Substitutions in a nanobody against a DUF2849 protein

The target is a DUF2849 domain-containing protein from Chelatococcaceae, possibly a single domain of it: MKRAAKGLSLQVVTANALVTGSVVFLTASGTWSRDIAHAQVAEDAATAEASLVCANRDVERDVVVEPYLIDVRREGAAVRPVLMRERIRAQGGPTIRENRTLVHAST

The starting nanobody, numbered sequentially along its chain, is: EVQLVESGGGLVQPGGSLRLSCAASGRTDSIYSMAWFRQAPGQEREFVAGINWRTGITLYADSVRGRFTNSRDNSKNTLYLQMNSLRAEDTAVYYCAADTRRRVKPSTRPDGYDYWGQGTLVTVSS

Predicted starting complex, target first:
Amino acid sequence: MKRAAKGLSLQVVTANALVTGSVVFLTASGTWSRDIAHAQVAEDAATAEASLVCANRDVERDVVVEPYLIDVRREGAAVRPVLMRERIRAQGGPTIRENRTLVHAST
Amino acid sequence: EVQLVESGGGLVQPGGSLRLSCAASGRTDSIYSMAWFRQAPGQEREFVAGINWRTGITLYADSVRGRFTNSRDNSKNTLYLQMNSLRAEDTAVYYCAADTRRRVKPSTRPDGYDYWGQGTLVTVSS
């Protein structure tokens, strides 16, 4: 018996592109798209964490800034963020350009 | 809804120490990271220190590295900032902030935080 992933946490990685400031989403091929329909949808925690680790490598390569996971739902072929803020952002919210601020991680 | 209350600010001499506290209440299970920002008069709000609430990964601004320590007490939902070797340039209103976005590294930007406390004043003066 296969239930749709309604009860599971589906997630995608979003960030802002460093050069353009555009809202972008991590794809399965490891590229970044402005179209959330192209995003890799992580269907479990391990995949979501791996995607976030991959995104943080792209921070170090000056491709994107401040990546994070967002919860999404599938609506047919469409991918729709759960939170209103993220839905607005995915539909072409304000473009942000920024210079990278140097900080050091410490654990 | 998350509420944040800072305490521990005050007047201290250069070279002194203070410990700030930020108590979180409400939907604290939604918090993924917390941070301290500060704002001196006429300046923009500046990142000081941030911590991933789940993993303990911590970032510090270069200006405070080695002098300030972020720590957490999950049983009390409280973030601490231990400030040592204080300098006049550390004078500011210090704000606690909380973020519900799941990140590995805390955001260093004010717009990366959903919830804010009211601030606590730290004055470093001889």
């Amino acid at each position: 018996m296969k239930r749709a992933a309604k009860g599971l946490s589906l997630q995608v990685v979003t960030a802002n592109a460093l050069v353009t400031g555009s809202v972008v989403f991590l794809t399965a091929s490891g590229t970044w798209s402005r179209d959330i329909a192209h995003a890799q949808v992580a269907e479990d925690a391990a995949t979501a964490e791996a995607s976030l680790v991959c995104a943080n490598r792209d921070v170090e390569r000056d491709v994107v800034v401040e990546p994070y996971l967002i919860d999404v739902r599938r609506e047919g072929a469409a991918v729709r963020p759960v939170l209103m803020r993220e839905r607005i952002r995915a539909q072409g919210g304000p473009t942000i350009r920024e210079n990278r601020t140097l900080v050091h991680a410490s654990t | 809804e998350v509420q944040l209350v800072e305490s521990g600010g005050g007047l201290v001499q250069p070279g002194g120490s203070l410990r700030l506290s930020c108590a979180a209440s409400g939907r604290t299970d939604s918090i993924y990271s917390m941070a301290w920002f500060r704002q001196a008069p006429g300046q923009e709000r500046e990142f000081v220190a941030g911590i991933n609430w789940r993993t303990g990964i911590t970032l510090y601004a270069d200006s405070v590295r080695g002098r300030f320590t972020n720590s957490r007490d999950n049983s009390k939902n409280t973030l601490y900032l231990q400030m040592n070797s204080l300098r006049a340039e550390d004078t500011a209103v210090y704000y606690c902030a909380a973020d519900t976005r799941r990140r590995v590294k805390p955001s260093t930007r004010p717009d990366g935080y959903d919830y804010w406390g009211q601030g606590t004043l730290v004055t470093v003066s001889s």

All structures here are computed, and every statement about binding comes from a prediction rather than a measurement.

The first step is R101A, in the binder's CDR3. R101 packs against target Y68 and lies near the like-charged target R85. If this substitution were made, binding would probably be severely compromised. No reliable pose emerges. The long side chain's contact with the tyrosine may outweigh any charge repulsion.

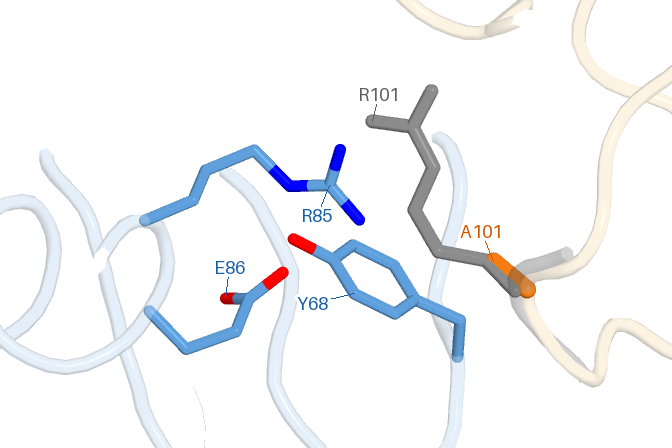
R101A beside target Y68, R85 and E86, with the old side chain gray, the new one orange and target residues blue. Only one of the repeated predictions is pictured each time, with dashes for its possible hydrogen bonds; the text goes by what most predictions agree on, which may be fewer bonds.

Next come T58K, R103Y and D114S. T58, in CDR2, has no steady contact, R103 hydrogen-bonds to the backbone of target E66 and packs on target Y68, and D114 pairs with target R85. Carrying all three, the binder is probably much weaker than the running best. Its placement is uncertain. Two polar contacts are at risk, but neither can be singled out.

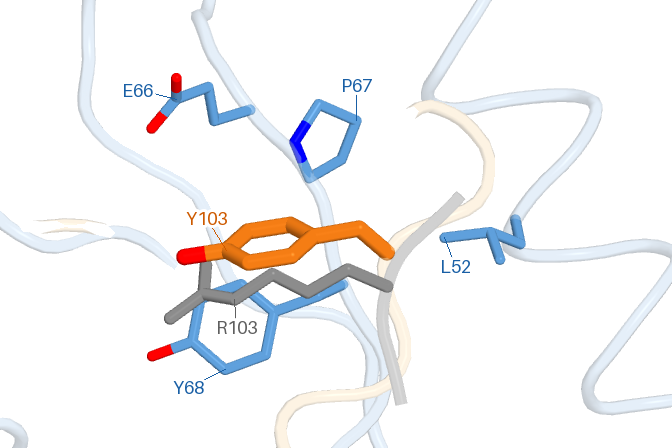
R103Y with target L52, E66, P67 and Y68.

D114E alone lengthens the acid that pairs with target R85. When it is applied, contact with the target should weaken. The model settles on no dependable pose. Since the charge is kept, side-chain length may matter here.

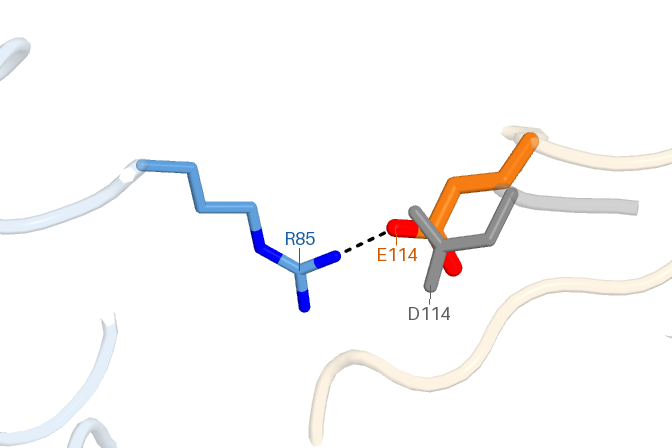
D114E with target R85.

K105G removes the CDR3 lysine that forms a salt bridge with target E60. Its effect is a probable impairment, again without a trustworthy pose. Glycine cannot pair with the acid and may also loosen the loop.

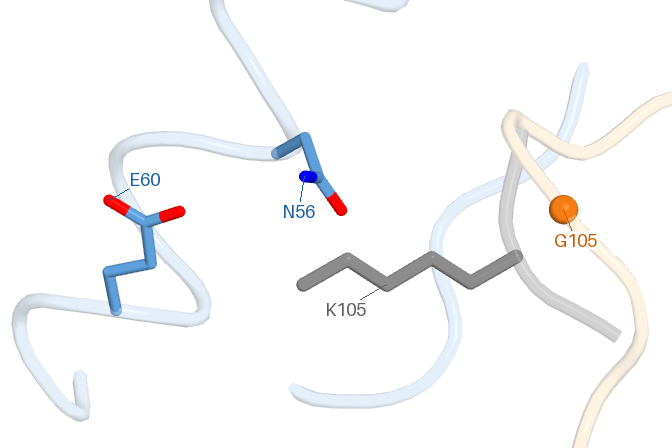
K105G with target N56 and E60.

The next step combines I31T and R102I. I31, in CDR1, has no steady contact. R102 hydrogen-bonds to target Q11, pairs with target E49, and holds target L69 through packing and a backbone hydrogen bond. With this pair, the binder is predicted to bind better, and it becomes the running best. T31 makes no steady contact either. I102 keeps both links to L69, while binder R54 in CDR2 takes over E49. A hydrophobic side chain plausibly suits the neighboring leucine.

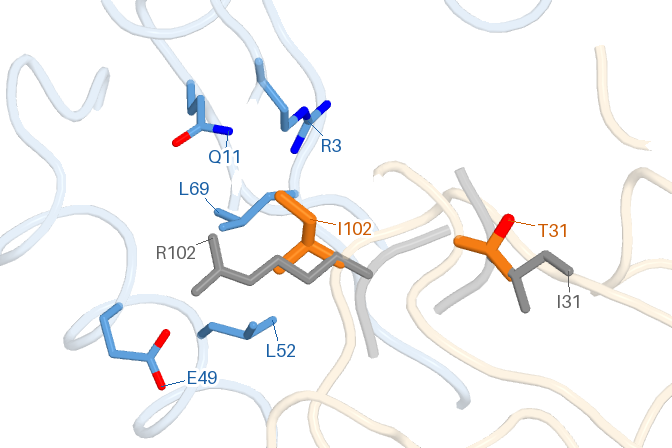
R102I and I31T with target R3, Q11, E49, L52 and L69.

Now take Y32S, K105F and G112R. Only K105 has a steady partner, target E60. If these were made, binding would probably be badly compromised. The pose shifts, F105 packs on target N56, and binder R112 and R103 both pair with target E66, which loses its hydrogen bond to the backbone of binder T108. The new salt bridges may not repay those losses.

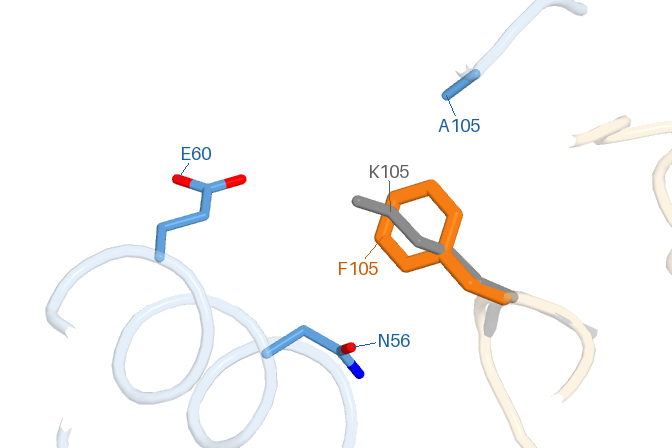
K105F with target N56, E60 and A105.

I102R puts arginine back where isoleucine lies against target L69, keeping T31. Carrying it, the binder is probably weaker than the running best. R102 retains the L69 contacts and adds a salt bridge to target D71. This comparison isolates position 102 and favors isoleucine, even over a residue offering an extra ion pair.

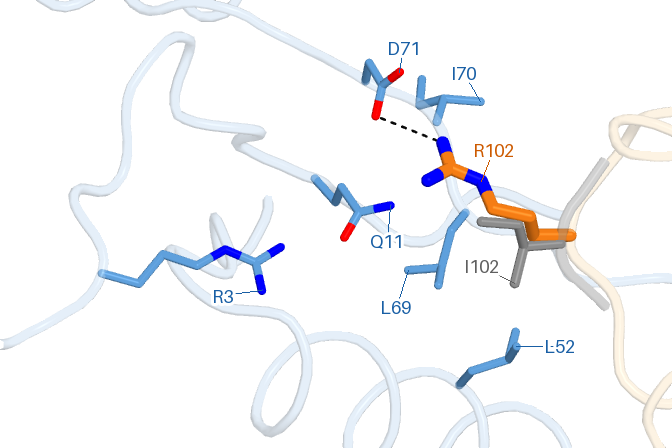
I102R with target R3, Q11, L52, L69, I70 and D71.

V104L enlarges the residue resting on L52 and N56 of a target helix. When it is applied, contact should weaken. L104 also reaches target V53, but the pose moves. Binder R103 gains a salt bridge to target E66, while binder R54 loses target E49 and binder T108 loses E66. In this setting, the extra bulk seems to displace other contacts.

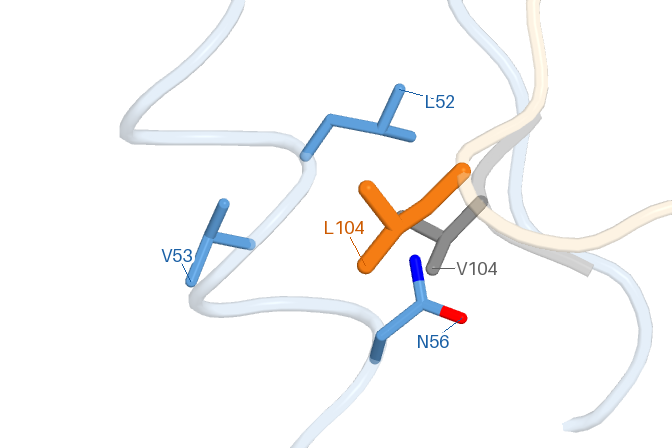
V104L with target L52, V53 and N56.

L59Q and I102V change a CDR2 residue without steady contacts and the isoleucine against target L69. The result is a probable large impairment. The pose shifts, yet V102 keeps both L69 contacts and Q59 gains none. The contacts do not explain this, and either substitution could be responsible.

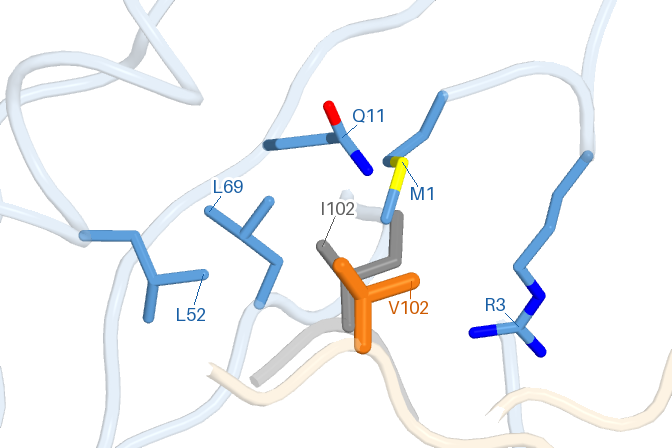
I102V with target M1, R3, Q11, L52 and L69.

V104L now appears with D111Y and G112S. V104 rests on target L52 and N56, while the other two CDR3 residues have no steady partners. This time the binder is predicted to bind better, and all three are carried forward. L104 packs on target V53 and N56, Y111 packs on target E66 and I96, and S112 hydrogen-bonds to E66. Binder R103 gains a salt bridge to E66 as binder T108 loses its bond there. Since V104L alone fared worse, the gain likely depends on one or both companions.

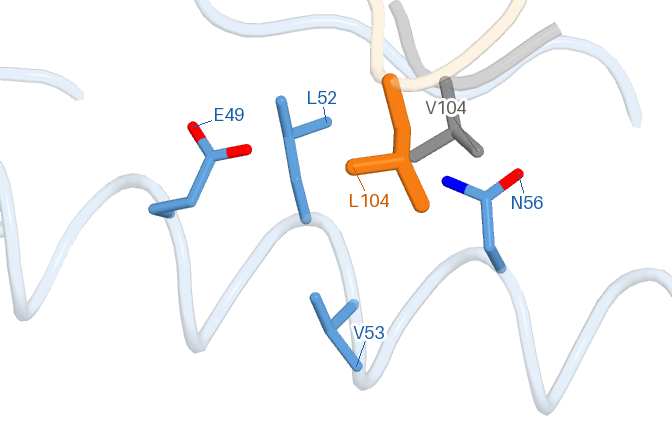
V104L with target E49, L52, V53 and N56.

R103V replaces an arginine that grips both the backbone and side chain of target E66 and packs on target Y68. If it were made, binding would probably be severely compromised. V103 keeps only the Y68 contact, and the pose shifts. Packing alone appears insufficient without arginine's polar tip.

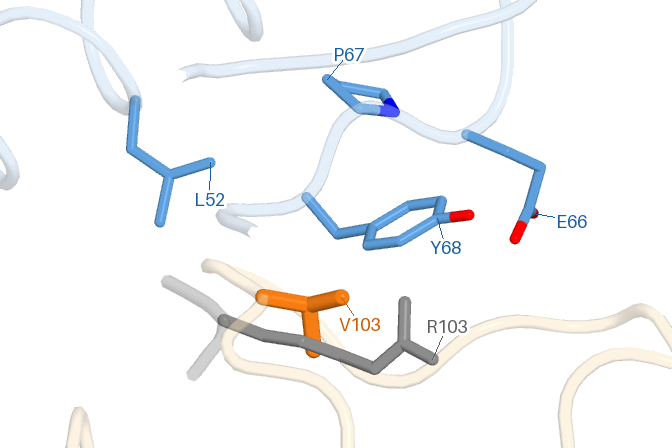
R103V with target L52, E66, P67 and Y68.

Consider L104V with K105Y. L104 lies on target V53 and N56, and K105 now only grazes target N56 and E60. Carrying both, the binder is probably far weaker than the running best. V104 packs on target L52 and N56, and Y105 on N56. The shifted pose brings binder F47, T58 and L59 against the target's C-terminal tail but breaks the bridge from binder R54 to target E49, apparently a poor exchange.

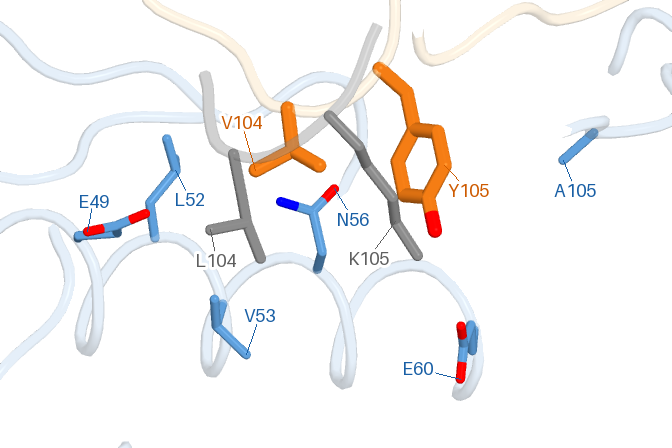
L104V and K105Y with target E49, L52, V53, N56, E60 and A105.

K105F, Y111R and D114G follow. Y111 packs on target E66 and I96, while K105 brushes target N56 and E60, and D114 brushes target R85. When these are applied, contact should weaken sharply. F105 meets N56, R111 keeps only I96, and G114 has no steady partner. The pose shifts and binder R54 again loses target E49, so several losses may add up.

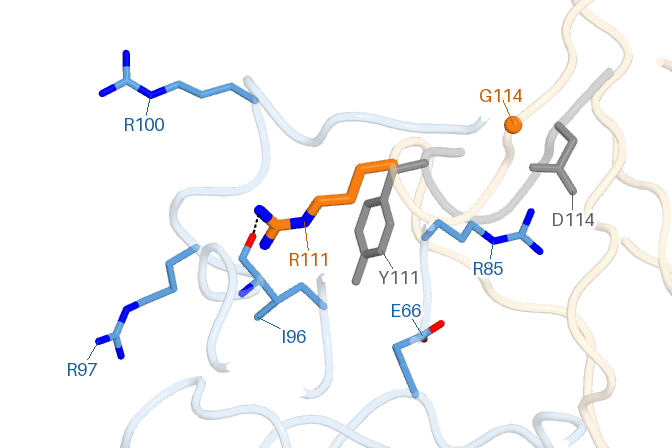
Y111R and D114G with target E66, R85, I96, R97 and R100.

R54Q neutralizes the CDR2 partner of target E49 and is a probable impairment. In an altered pose, Q54 packs on target K2 and binder I102 on target R3. These contacts seemingly cannot replace the salt bridge.

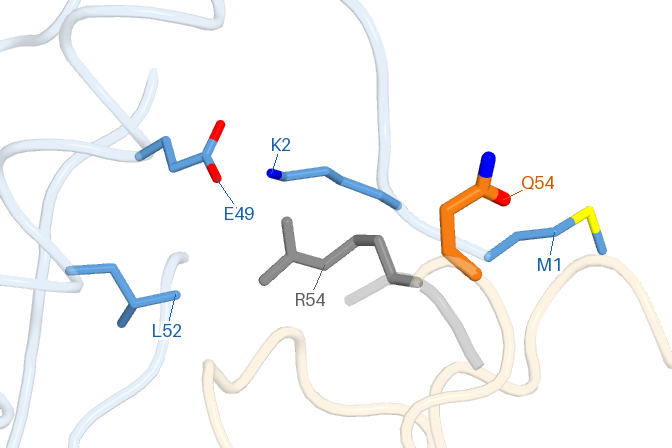
R54Q with target M1, K2, E49 and L52.

R54W, K105N and S112R alter the salt bridge to target E49, the light touch on target N56 and E60, and a hydrogen bond to target E66. The binder is expected to end up binding much worse. The pose moves, W54 packs on target M1, E49 and L52, and N105 skims N56. R112 bonds to target N16 and E66 but approaches target R89. Despite further new contacts from binder Y32 and R101, the lost E49 pairing and added repulsion may dominate.

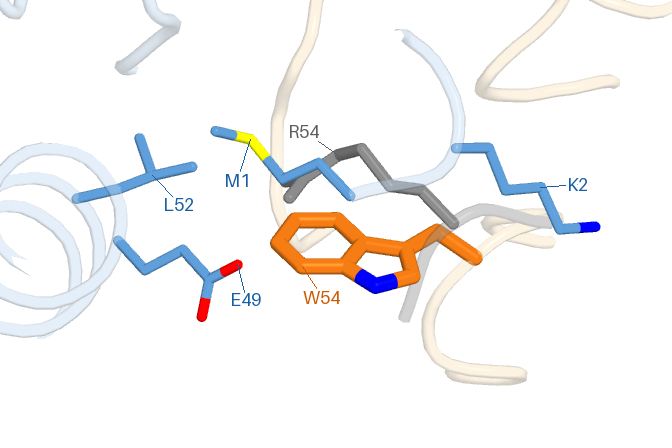
R54W with target M1, K2, E49 and L52.

R101G and S107Y change the residues that pack on target Y68 and hydrogen-bond to target E66, respectively. If both were made, binding would probably be heavily compromised. No credible pose is found. Losing R101 could suffice, as with alanine, so the tyrosine's share is unknown.

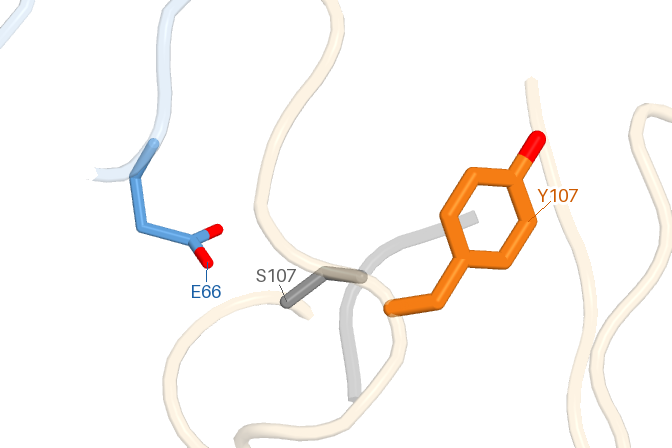
S107Y with target E66, the variant laid onto the earlier design's pose.

T108I changes a CDR3 residue that currently has no steady contact. Carrying it, the binder is probably stronger, and it becomes the running best. I108 only grazes target E66, V103 and A105. However, binder R103 gains a hydrogen bond to the backbone of target P67, and binder R109 packs and pairs with target E98. Isoleucine may act indirectly by settling the loop.

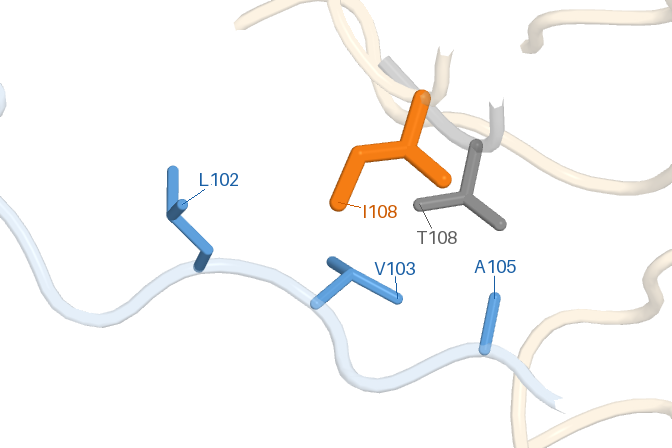
T108I with target L102, V103 and A105.

Take L104V, Y111R and S112Y together. L104 rests on target V53 and N56, Y111 packs on target E66 and I96 and hydrogen-bonds to target E98, and S112 bonds to E66. When these are applied, contact should weaken greatly. V104 returns to target L52 and N56, and Y112 meets target N16 and E66. R111 has no steady partner, and binder R103 loses target P67. Losing Y111 is a plausible cause, though it is not isolated.

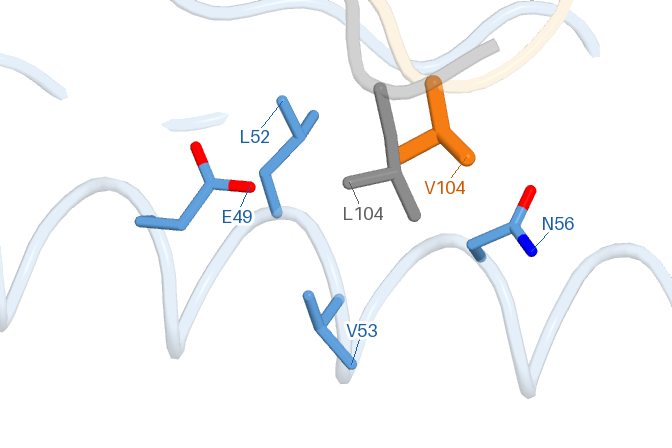
L104V with target E49, L52, V53 and N56.

The best design overall carries I31T, R102I, V104L, T108I, D111Y and G112S. It is predicted to bind far better than the start, with a confidently modelled interface: EVQLVESGGGLVQPGGSLRLSCAASGRTDSTYSMAWFRQAPGQEREFVAGINWRTGITLYADSVRGRFTNSRDNSKNTLYLQMNSLRAEDTAVYYCAADTRIRLKPSIRPYSYDYWGQGTLVTVSS

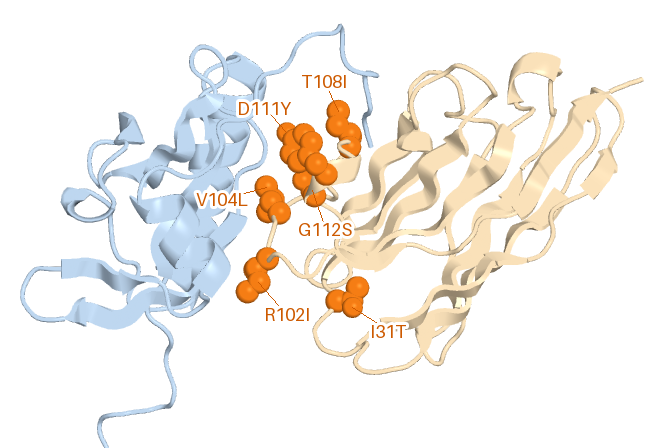
The final complex, with the target pale blue, the binder pale orange and side chains that differ from the start as orange spheres.

Against this target, the predictions favor a CDR3 that covers target E66 to L69. Binder R101 and R103 lay long side chains on Y68, and I102 supplies hydrophobic packing and a backbone bond at L69. Target E66 is surrounded by binder R103, R109, Y111 and the small hydroxyl residues S107 and S112. Isoleucine is favored at binder position 108, while leucine at 104 is supported only alongside Y111 and S112.

Around this core, the predictions favor complementary charges: binder R54 for target E49, K105 for E60, R109 for E98, and the short acid D114 for R85. Binder F47, L59, Y60 and D62 also meet the target's tail, though their contribution is not isolated. The predictions disfavor trimming binder R101 or R103, neutralizing R54, replacing K105, or lengthening D114. Designs with bulky residues at 112 or arginine at 111 also fare poorly, although always with other substitutions present.